# Shaping a minibinder against RimM

The binder covers a patch of ribosome maturation factor RimM from Prolixibacter where nonpolar strand residues lie among acidic side chains, flanked by a helix and the start of the target chain.

Target sequence: MMRAIVKEDCTSIGYLQKTHGLDGSFTMHFEEQFDLTLEEAEYLFLEIDGGLVPFFISEDGFRYRGNDSAIIHFDEIASQEQAREFTGCAVFVFTDEIIEPEEEASPSMLMGYEVIDQKHGLLGKVVHVDDYSGNLVITVIFRENEVLIPLSDDVLTEMDEASRQLKLICPEGLIELYLE

Starting 93-residue minibinder: MSIRERIIEKLREIRENYDDIMAESSERDLERLMLFLARAAGYGVFKGSPDLSEEEKEALVERLSEAAFAVMDGDPGGLDVFLEFFESLDASQ

Predicted starting complex, target first:
Amino acid sequence: MMRAIVKEDCTSIGYLQKTHGLDGSFTMHFEEQFDLTLEEAEYLFLEIDGGLVPFFISEDGFRYRGNDSAIIHFDEIASQEQAREFTGCAVFVFTDEIIEPEEEASPSMLMGYEVIDQKHGLLGKVVHVDDYSGNLVITVIFRENEVLIPLSDDVLTEMDEASRQLKLICPEGLIELYLE
Amino acid sequence: MSIRERIIEKLREIRENYDDIMAESSERDLERLMLFLARAAGYGVFKGSPDLSEEEKEALVERLSEAAFAVMDGDPGGLDVFLEFFESLDASQ
């Protein structure tokens, strides 16, 4: 993948906090949403005097220290003395190489989404969300009735944040239970 | 050996073995070569040239980027541009 390294195409994901041990490793802080990106990355950009410079992550050179912290080693940085040159550096990746975590819908996020069922079409907007230990149940007003729909993997087929829509395949007879 | 010295040594190795490297490299090997050249340019300019203005650093990165693409397109002369740049850093000390 040959391309120019342009800051506008990159996203800051964390920074190198301090040296760790004597082999050139660092403690690194990262935003929690970038954990999968870091797990799959072969290289990262370090910001040096305003420029982005790529460094290869060593084989087995990344391990978690906490939810937002890691120990990281780069092939090109082989001693504590060398590592000191980079403490505090911001860490970047190409924006289009970010791996988004599979996002479970949160209750507040879903409020006001339009709900579209495969069989019944547009059901209405979400007016309430209940969370039973990660099992979300949405409420829509359809034909003047409150309809409660569990958002299991079988039911929720698509969530579109841009259009704020939920596309469902409701179980046979579920919606009809709420209708006269 | 310093990071700068290792970059210079690798540039020379690539220059000496250029035809073999380009003939035998996989697509992944070539991507890693381009990333190495990008690191050489970035490290040399942003770490190795602290007294340059922002505009001068940008111009150098652009020039070294052009040299890197020339290397990837079959022109080993791009590596001579990199080596001359690193030699100029030593001479300015």
């Amino acid at each position: 993948m040959m391309r120019a390294i342009v800051k506008e195409d990159c996203t800051s994901i964390g920074y190198l906090q301090k040296t760790h041990g004597l082999d050139g490793s660092f403690t690194m802080h990262f935003e929690e949403q970038f954990d999968l990106t870091l797990e799959e990355a072969e290289y990262l950009f370090l910001e040096i005097d305003g420029g982005l410079v790529p460094f290869f992550i060593s084989e087995d050179g990344f391990r978690y220290r906490g939810n937002d912290s890691a120990i990281i080693h780069f092939d090109e940085i082989a001693s504590q003395e060398q590592a000191r040159e980079f403490t505090g550096c911001a860490v970047f990746v190409f924006t289009d190489e970010i791996i988004e975590p599979e996002e479970e819908a949160s209750p507040s996020m879903l409020m006001g989404y339009e709900v579209i069922d495969q069989k019944h079409g547009l059901l209405g907007k979400v007016v309430h969300v209940d969370d039973y230990s990660g099992n979300l149940v949405i409420t829509v007003i359809f034909r003047e009735n409150e309809v409660l729909i569990p958002l299991s993997d079988d039911v929720l087929t698509e969530m579109d944040e841009a259009s704020r829509q939920l596309k469902l395949i409701c179980p046979e007879g579920l919606i009809e239970l709420y209708l006269e | 050996m310093s990071i700068r010295e290792r970059i210079i040594e690798k540039l020379r190795e690539i220059r000496e073995n250029y035809d073999d490297i380009m003939a035998e490299s996989s697509e992944r090997d070539l991507e890693r070569l381009m990333l190495f050249l990008a690191r050489a340019a970035g490290y040399g300019v942003f770490k190795g040239s602290p007294d340059l203005s922002e505009e001068e650093k940008e111009a150098l990165v652009e020039r070294l980027s052009e040299a890197a693409f020339a290397v990837m397109d079959g022109d080993p002369g791009g590596l001579d541009v990199f080596l001359e740049f690193f030699e100029s850093l030593d001479a300015s000390q």

The binder's second helix lies across the target's Y43, P54 and F56, while its first reaches the target's E76, Q82 and F86. All structures and binding changes here are computed predictions, not measurements. Each mutant is compared with the baseline, the best design up to that point.

## 1. R32Y

Is this binder improved by R32Y? It appears not; predicted binding worsens. Arginine and tyrosine both rest against the target's F56, so that contact does not explain the loss. A positive charge may better suit the nearby acidic surface.

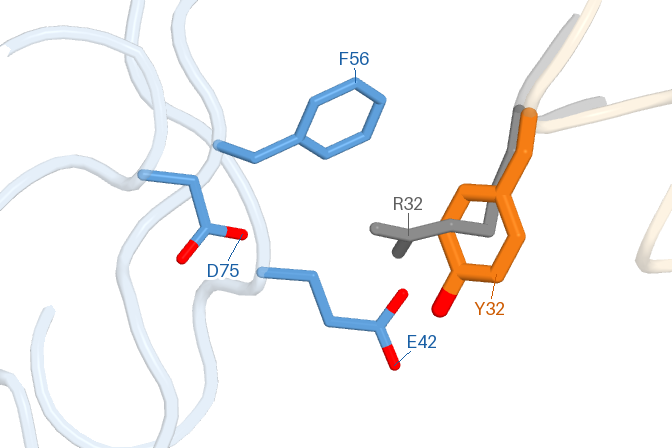
R32Y beside the target's E42, F56 and D75, with the old side chain gray, the new one orange and target residues blue. Here and below, any dashes link polar atoms that lie close in one sampled model; the text counts only contacts that most of the models share.

## 2. E31D and L35F

For binding, is the E31D/L35F mutant an upgrade or a downgrade? A large predicted downgrade, with no reliable placement on the target. The binder's E31 grazes target M1, and its L35 nestles against target Y43 and F56. A shorter acid may lose reach, or a ring may crowd the site; either could be responsible.

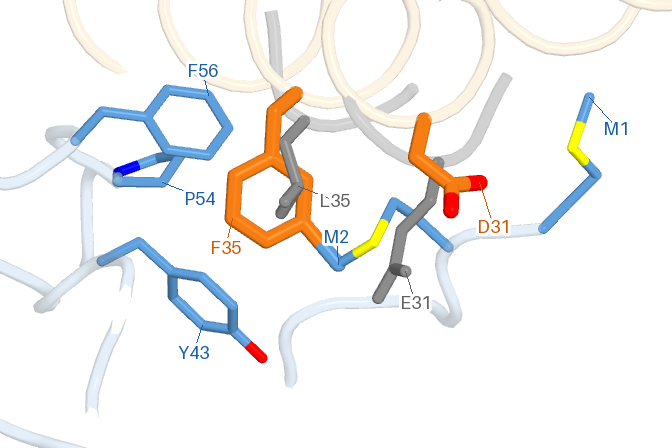
L35F and E31D with the target's M1, M2, Y43, P54 and F56.

## 3. R32Q and F46E

With R32Q and F46E, is binding tightened or loosened? Greatly loosened, the prediction suggests, and the docking becomes uncertain. The binder gives up both the arginine against target F56 and the ring against target I48, D49 and G51. Glutamate near D49 could be repelled, but its effect is not isolated.

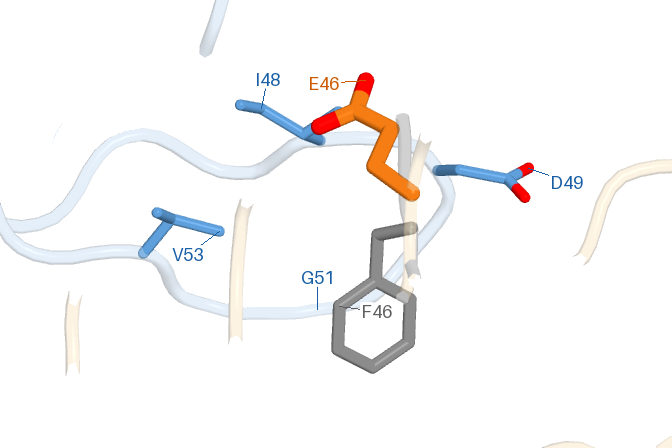
F46E laid onto the earlier design's pose, with the target's I48, D49, G51 and V53.

## 4. R6W and L35A

Do R6W and L35A improve the binder? It appears not; modelled binding worsens sharply, and no dependable arrangement emerges. The binder's R6 hydrogen-bonds to the target's Q82 and E76 backbone, which tryptophan is unlikely to reproduce. Alanine also removes most of the side chain covering target Y43 and F56. Both losses could matter.

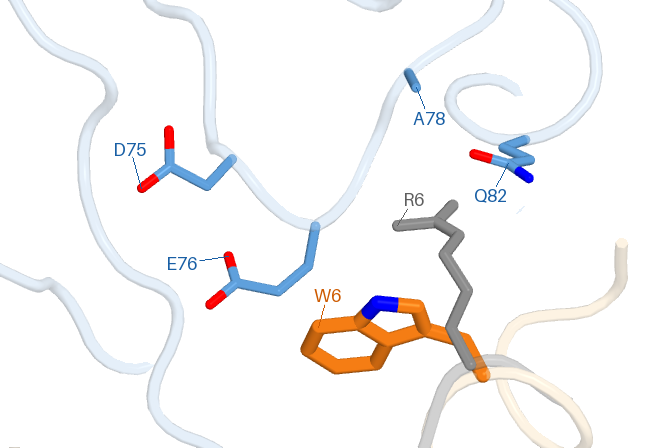
R6W laid onto the earlier design's pose, with the target's D75, E76, A78 and Q82.

## 5. I3H

Is the I3H mutant an upgrade or a downgrade? A steep downgrade in predicted binding. Isoleucine sits against the target's Q82 and F86. Histidine keeps F86, touches I77 and hydrogen-bonds to the E76 backbone, but leaves Q82. Elsewhere, binder F46 loses target I48, and binder E31 approaches the like-charged target E42. The new bond apparently cannot make up for a poorer fit.

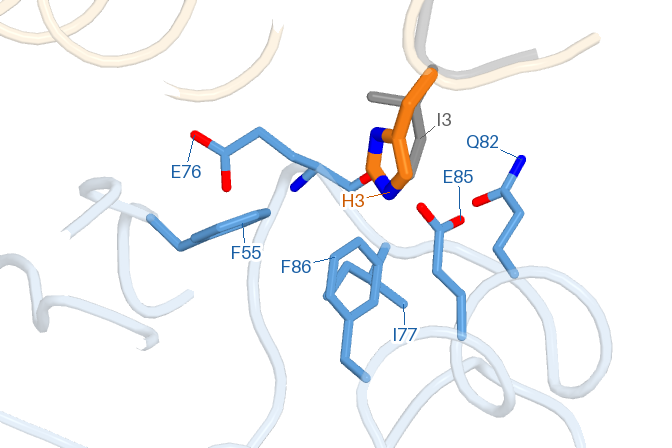
I3H with the target's F55, E76, I77, Q82, E85 and F86.

## 6. R32W and F46L

With R32W and F46L, does binding tighten or loosen? It loosens greatly in the prediction, leaving the binder's position unresolved. A bulky ring replaces the arginine on target F56, while leucine replaces the flat ring against target I48, D49 and G51. Nonpolar character alone seems insufficient, though the substitutions cannot be judged separately.

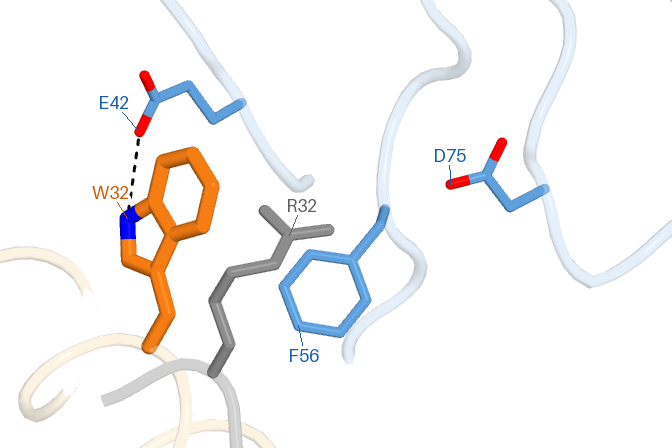
R32W with the target's E42, F56 and D75.

## 7. R28K and F46Y

Is the binder improved by R28K and F46Y? It appears so; predicted binding strengthens, and this mutant becomes the baseline. Lysine preserves the salt bridge to target E42. Tyrosine keeps a ring against target I48 and G51, though contact with D49 drops out here. These contacts do not explain the gain, and neither substitution can claim it alone.

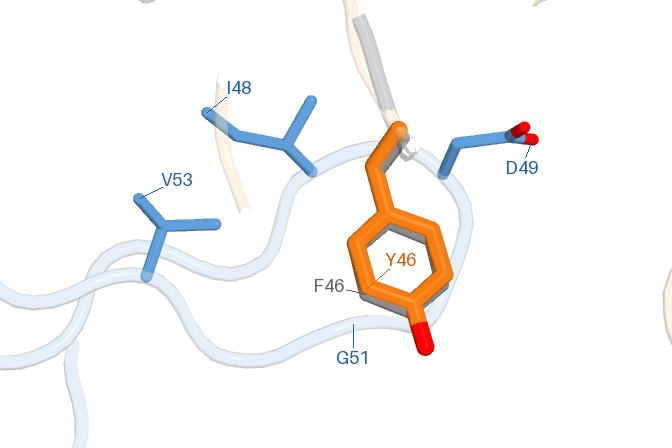
F46Y with the target's I48, D49, G51 and V53.

## 8. E31L

Is E31L an upgrade or a downgrade? A large downgrade in computed binding. Glutamate only brushes the target's M1, and leucine finds no lasting partner. So faint a contact hardly explains the drop, although an acid may suit the amino end of the target chain.

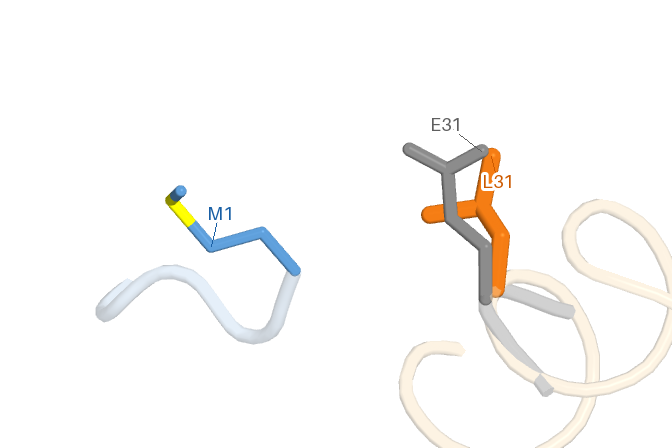
E31L beside the target's M1.

## 9. I3S

Does I3S tighten or loosen binding? It loosens it greatly, by the look of the model. Isoleucine's contacts with the target's Q82 and F86 disappear, and serine makes no stable replacement. Together with I3H, this suggests that the site prefers a substantial aliphatic side chain to a polar one.

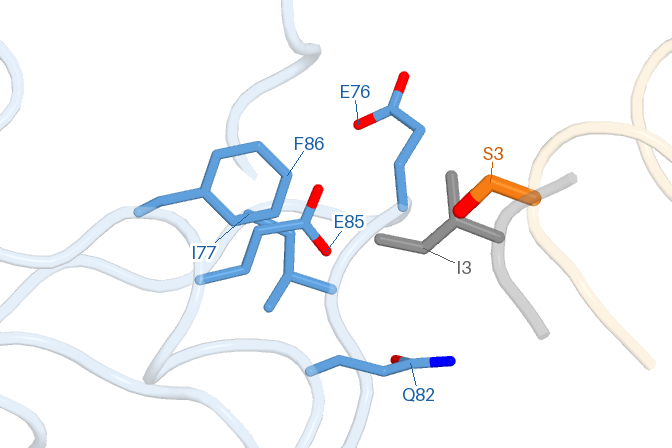
I3S with the target's E76, I77, Q82, E85 and F86.

## 10. A38Q

Is the binder improved by A38Q? It appears so, with a large predicted gain, and the substitution joins the baseline. Alanine touches only target P54. Glutamine keeps that contact, reaches target I5 and hydrogen-bonds to the backbone of target R3; binder L35 now meets P54 too. The longer side chain probably helps tie the target's opening segment to the central patch.

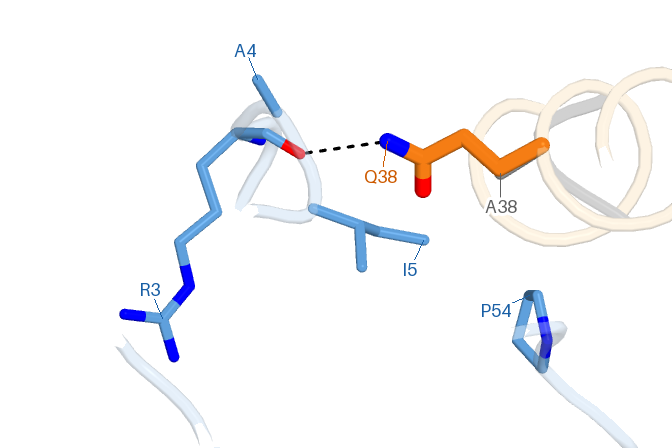
A38Q with the target's R3, A4, I5 and P54.

## 11. L30K and D73N

Is the L30K/D73N mutant an upgrade or a downgrade? Neither; predicted binding moves sideways, so the baseline stays. Lysine leans on the target's M2, which leucine only skims, while binder position 73 has no consistent target contact as either residue. Both seem peripheral.

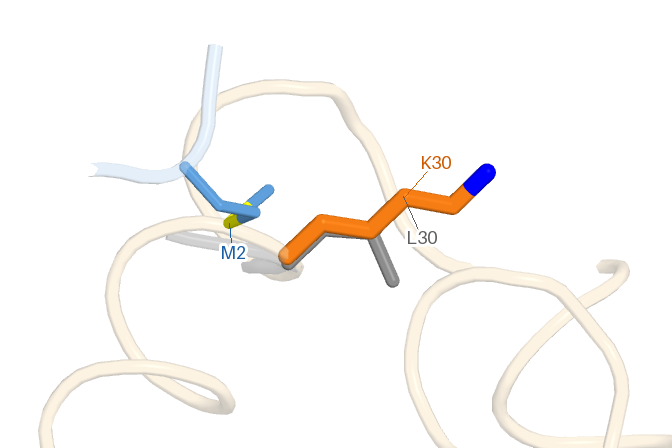
L30K beside the target's M2.

## 12. K28E and Q38L

With K28E and Q38L, is binding tightened or loosened? Much loosened, according to the prediction, which finds no convincing docking. An acid replaces the lysine paired with target E42, and leucine cannot make glutamine's hydrogen bond to the target's R3 backbone. Repulsion, the missing bond or both may be at work.

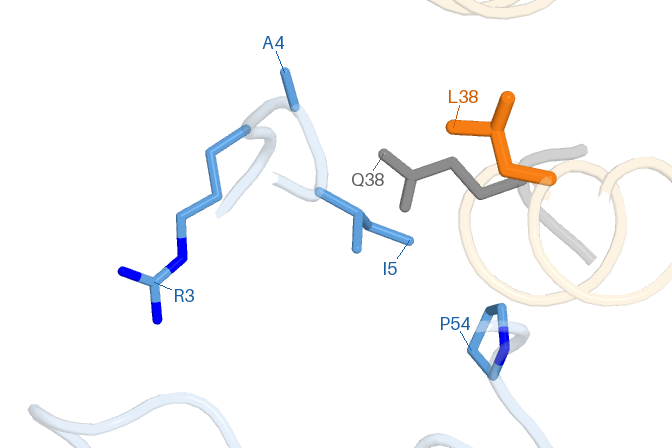
Q38L laid onto the earlier design's pose, with the target's R3, A4, I5 and P54.

## 13. R6Y

Does R6Y improve the binder? It appears not; predicted binding falls steeply. Tyrosine touches and hydrogen-bonds to target E76, but arginine's bonds to that residue's backbone and to target Q82 are gone. Binder L35 and Q38 also lose target P54, although binder R32 gains a salt bridge to target D75. Arginine's reach and multiple donors may help seat the whole binder.

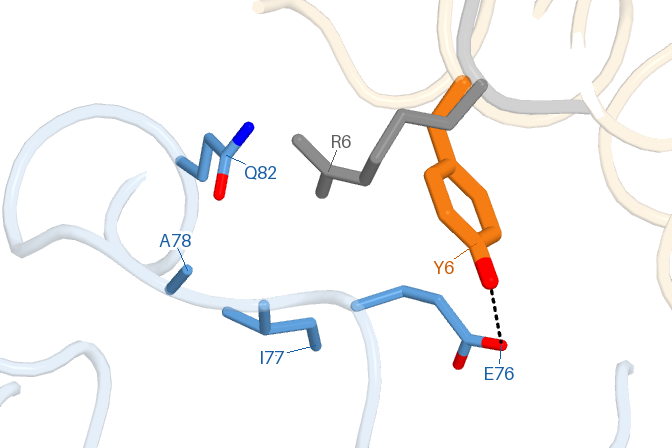
R6Y with the target's E76, I77, A78 and Q82.

## 14. Q38I and R39N

Is the Q38I/R39N mutant an upgrade or a downgrade? A major downgrade in modelled binding. Isoleucine retains target P54 but loses R3 and I5. Asparagine hydrogen-bonds to the P54 backbone, giving up arginine's contacts with target V53 and F55 and its salt bridge to E76. Binder E31, F69 and M72 also lose contacts with the target's first residues. Both replacements may be too short.

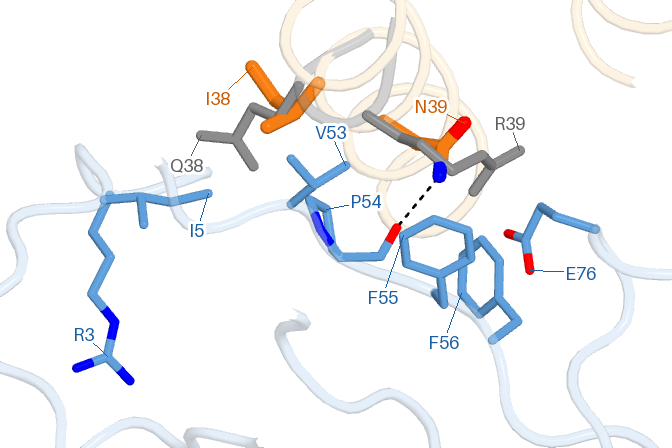
R39N and Q38I with the target's R3, I5, V53, P54, F55, F56 and E76.

## 15. I3V and G42E

With I3V and G42E, does binding tighten or loosen? It is predicted to loosen greatly. Valine only grazes target E85 and F86. Glutamate, replacing a glycine that skims target V53, presses against V53 and hydrogen-bonds to the target's L52 backbone. Among other shifts, binder R6 loses its hydrogen bond to target Q82, and binder Q38 leaves target P54. Lost bulk at one site or added bulk at the other could unseat the helices.

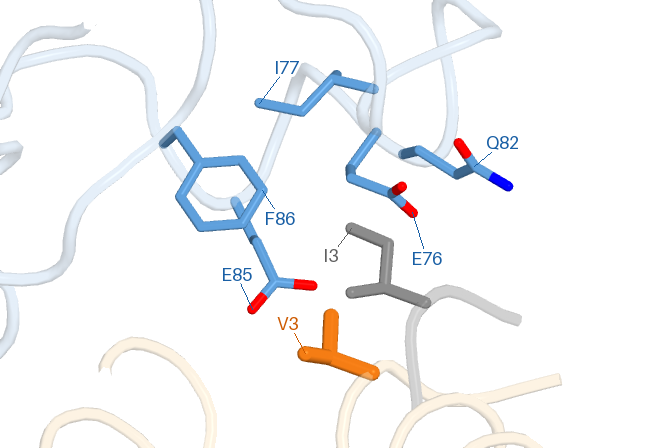
I3V with the target's E76, I77, Q82, E85 and F86.

## 16. L30K

Is the binder improved by L30K alone? It appears not; predicted binding hardly changes, and the baseline stands. Lysine, like leucine, makes only glancing contact with target M2, presumably leaving its charge exposed to water.

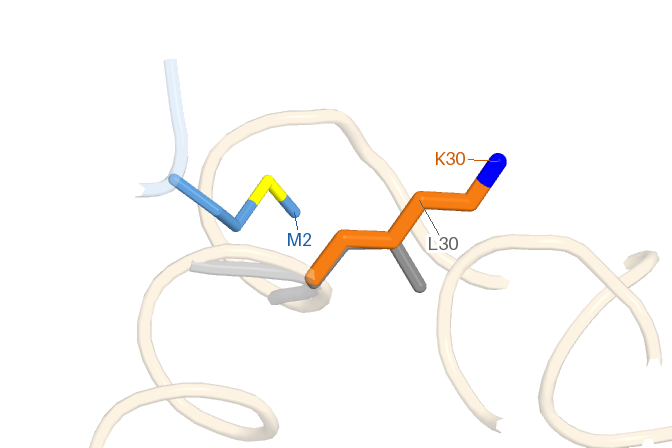
L30K next to the target's M2.

## 17. L30R

Is L30R an upgrade or a downgrade? Neither; computed binding is about level, so leucine stays. Arginine also just brushes target M2, suggesting that this edge tolerates long side chains without rewarding them.

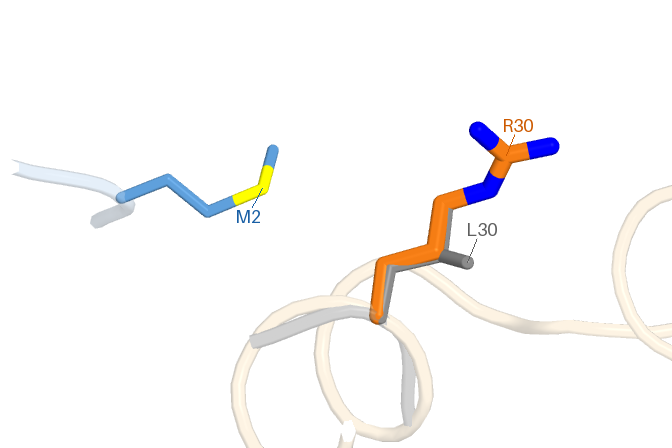
L30R next to the target's M2.

## What this target wants

The best design carries R28K, A38Q and F46Y. Its interface is confidently modelled, and its predicted binding is far better than the starting design's.

Final sequence: MSIRERIIEKLREIRENYDDIMAESSEKDLERLMLFLQRAAGYGVYKGSPDLSEEEKEALVERLSEAAFAVMDGDPGGLDVFLEFFESLDASQ

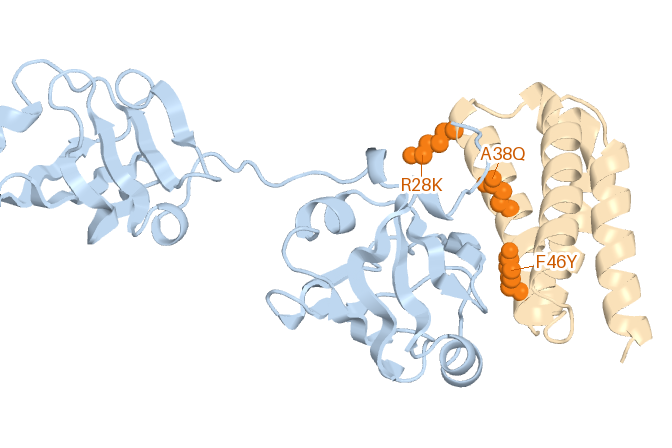
The final complex, with the target pale blue, the binder pale orange and side chains that differ from the start as orange spheres.

The predictions most clearly favor glutamine at binder position 38, reaching the target's R3 backbone, I5 and P54. Single substitutions also support keeping isoleucine at 3 against target F86, arginine at 6 for target E76 and Q82, glutamate at 31 by target M1, and arginine at 32 over target F56.

Evidence from paired substitutions is less certain. It favors lysine at 28 opposite target E42 together with tyrosine at 46 against target I48 and G51, leucine at 35 on the central nonpolar patch, and arginine at 39 bridging to target E76. Positions 30 and 73 seem to offer little.

The predictions argue against polar residues at 3, aromatic replacements for the arginines at 6 and 32, and leucine at 31, and more tentatively against acids facing the target's acids. A new hydrogen bond is favored when the surrounding contacts survive.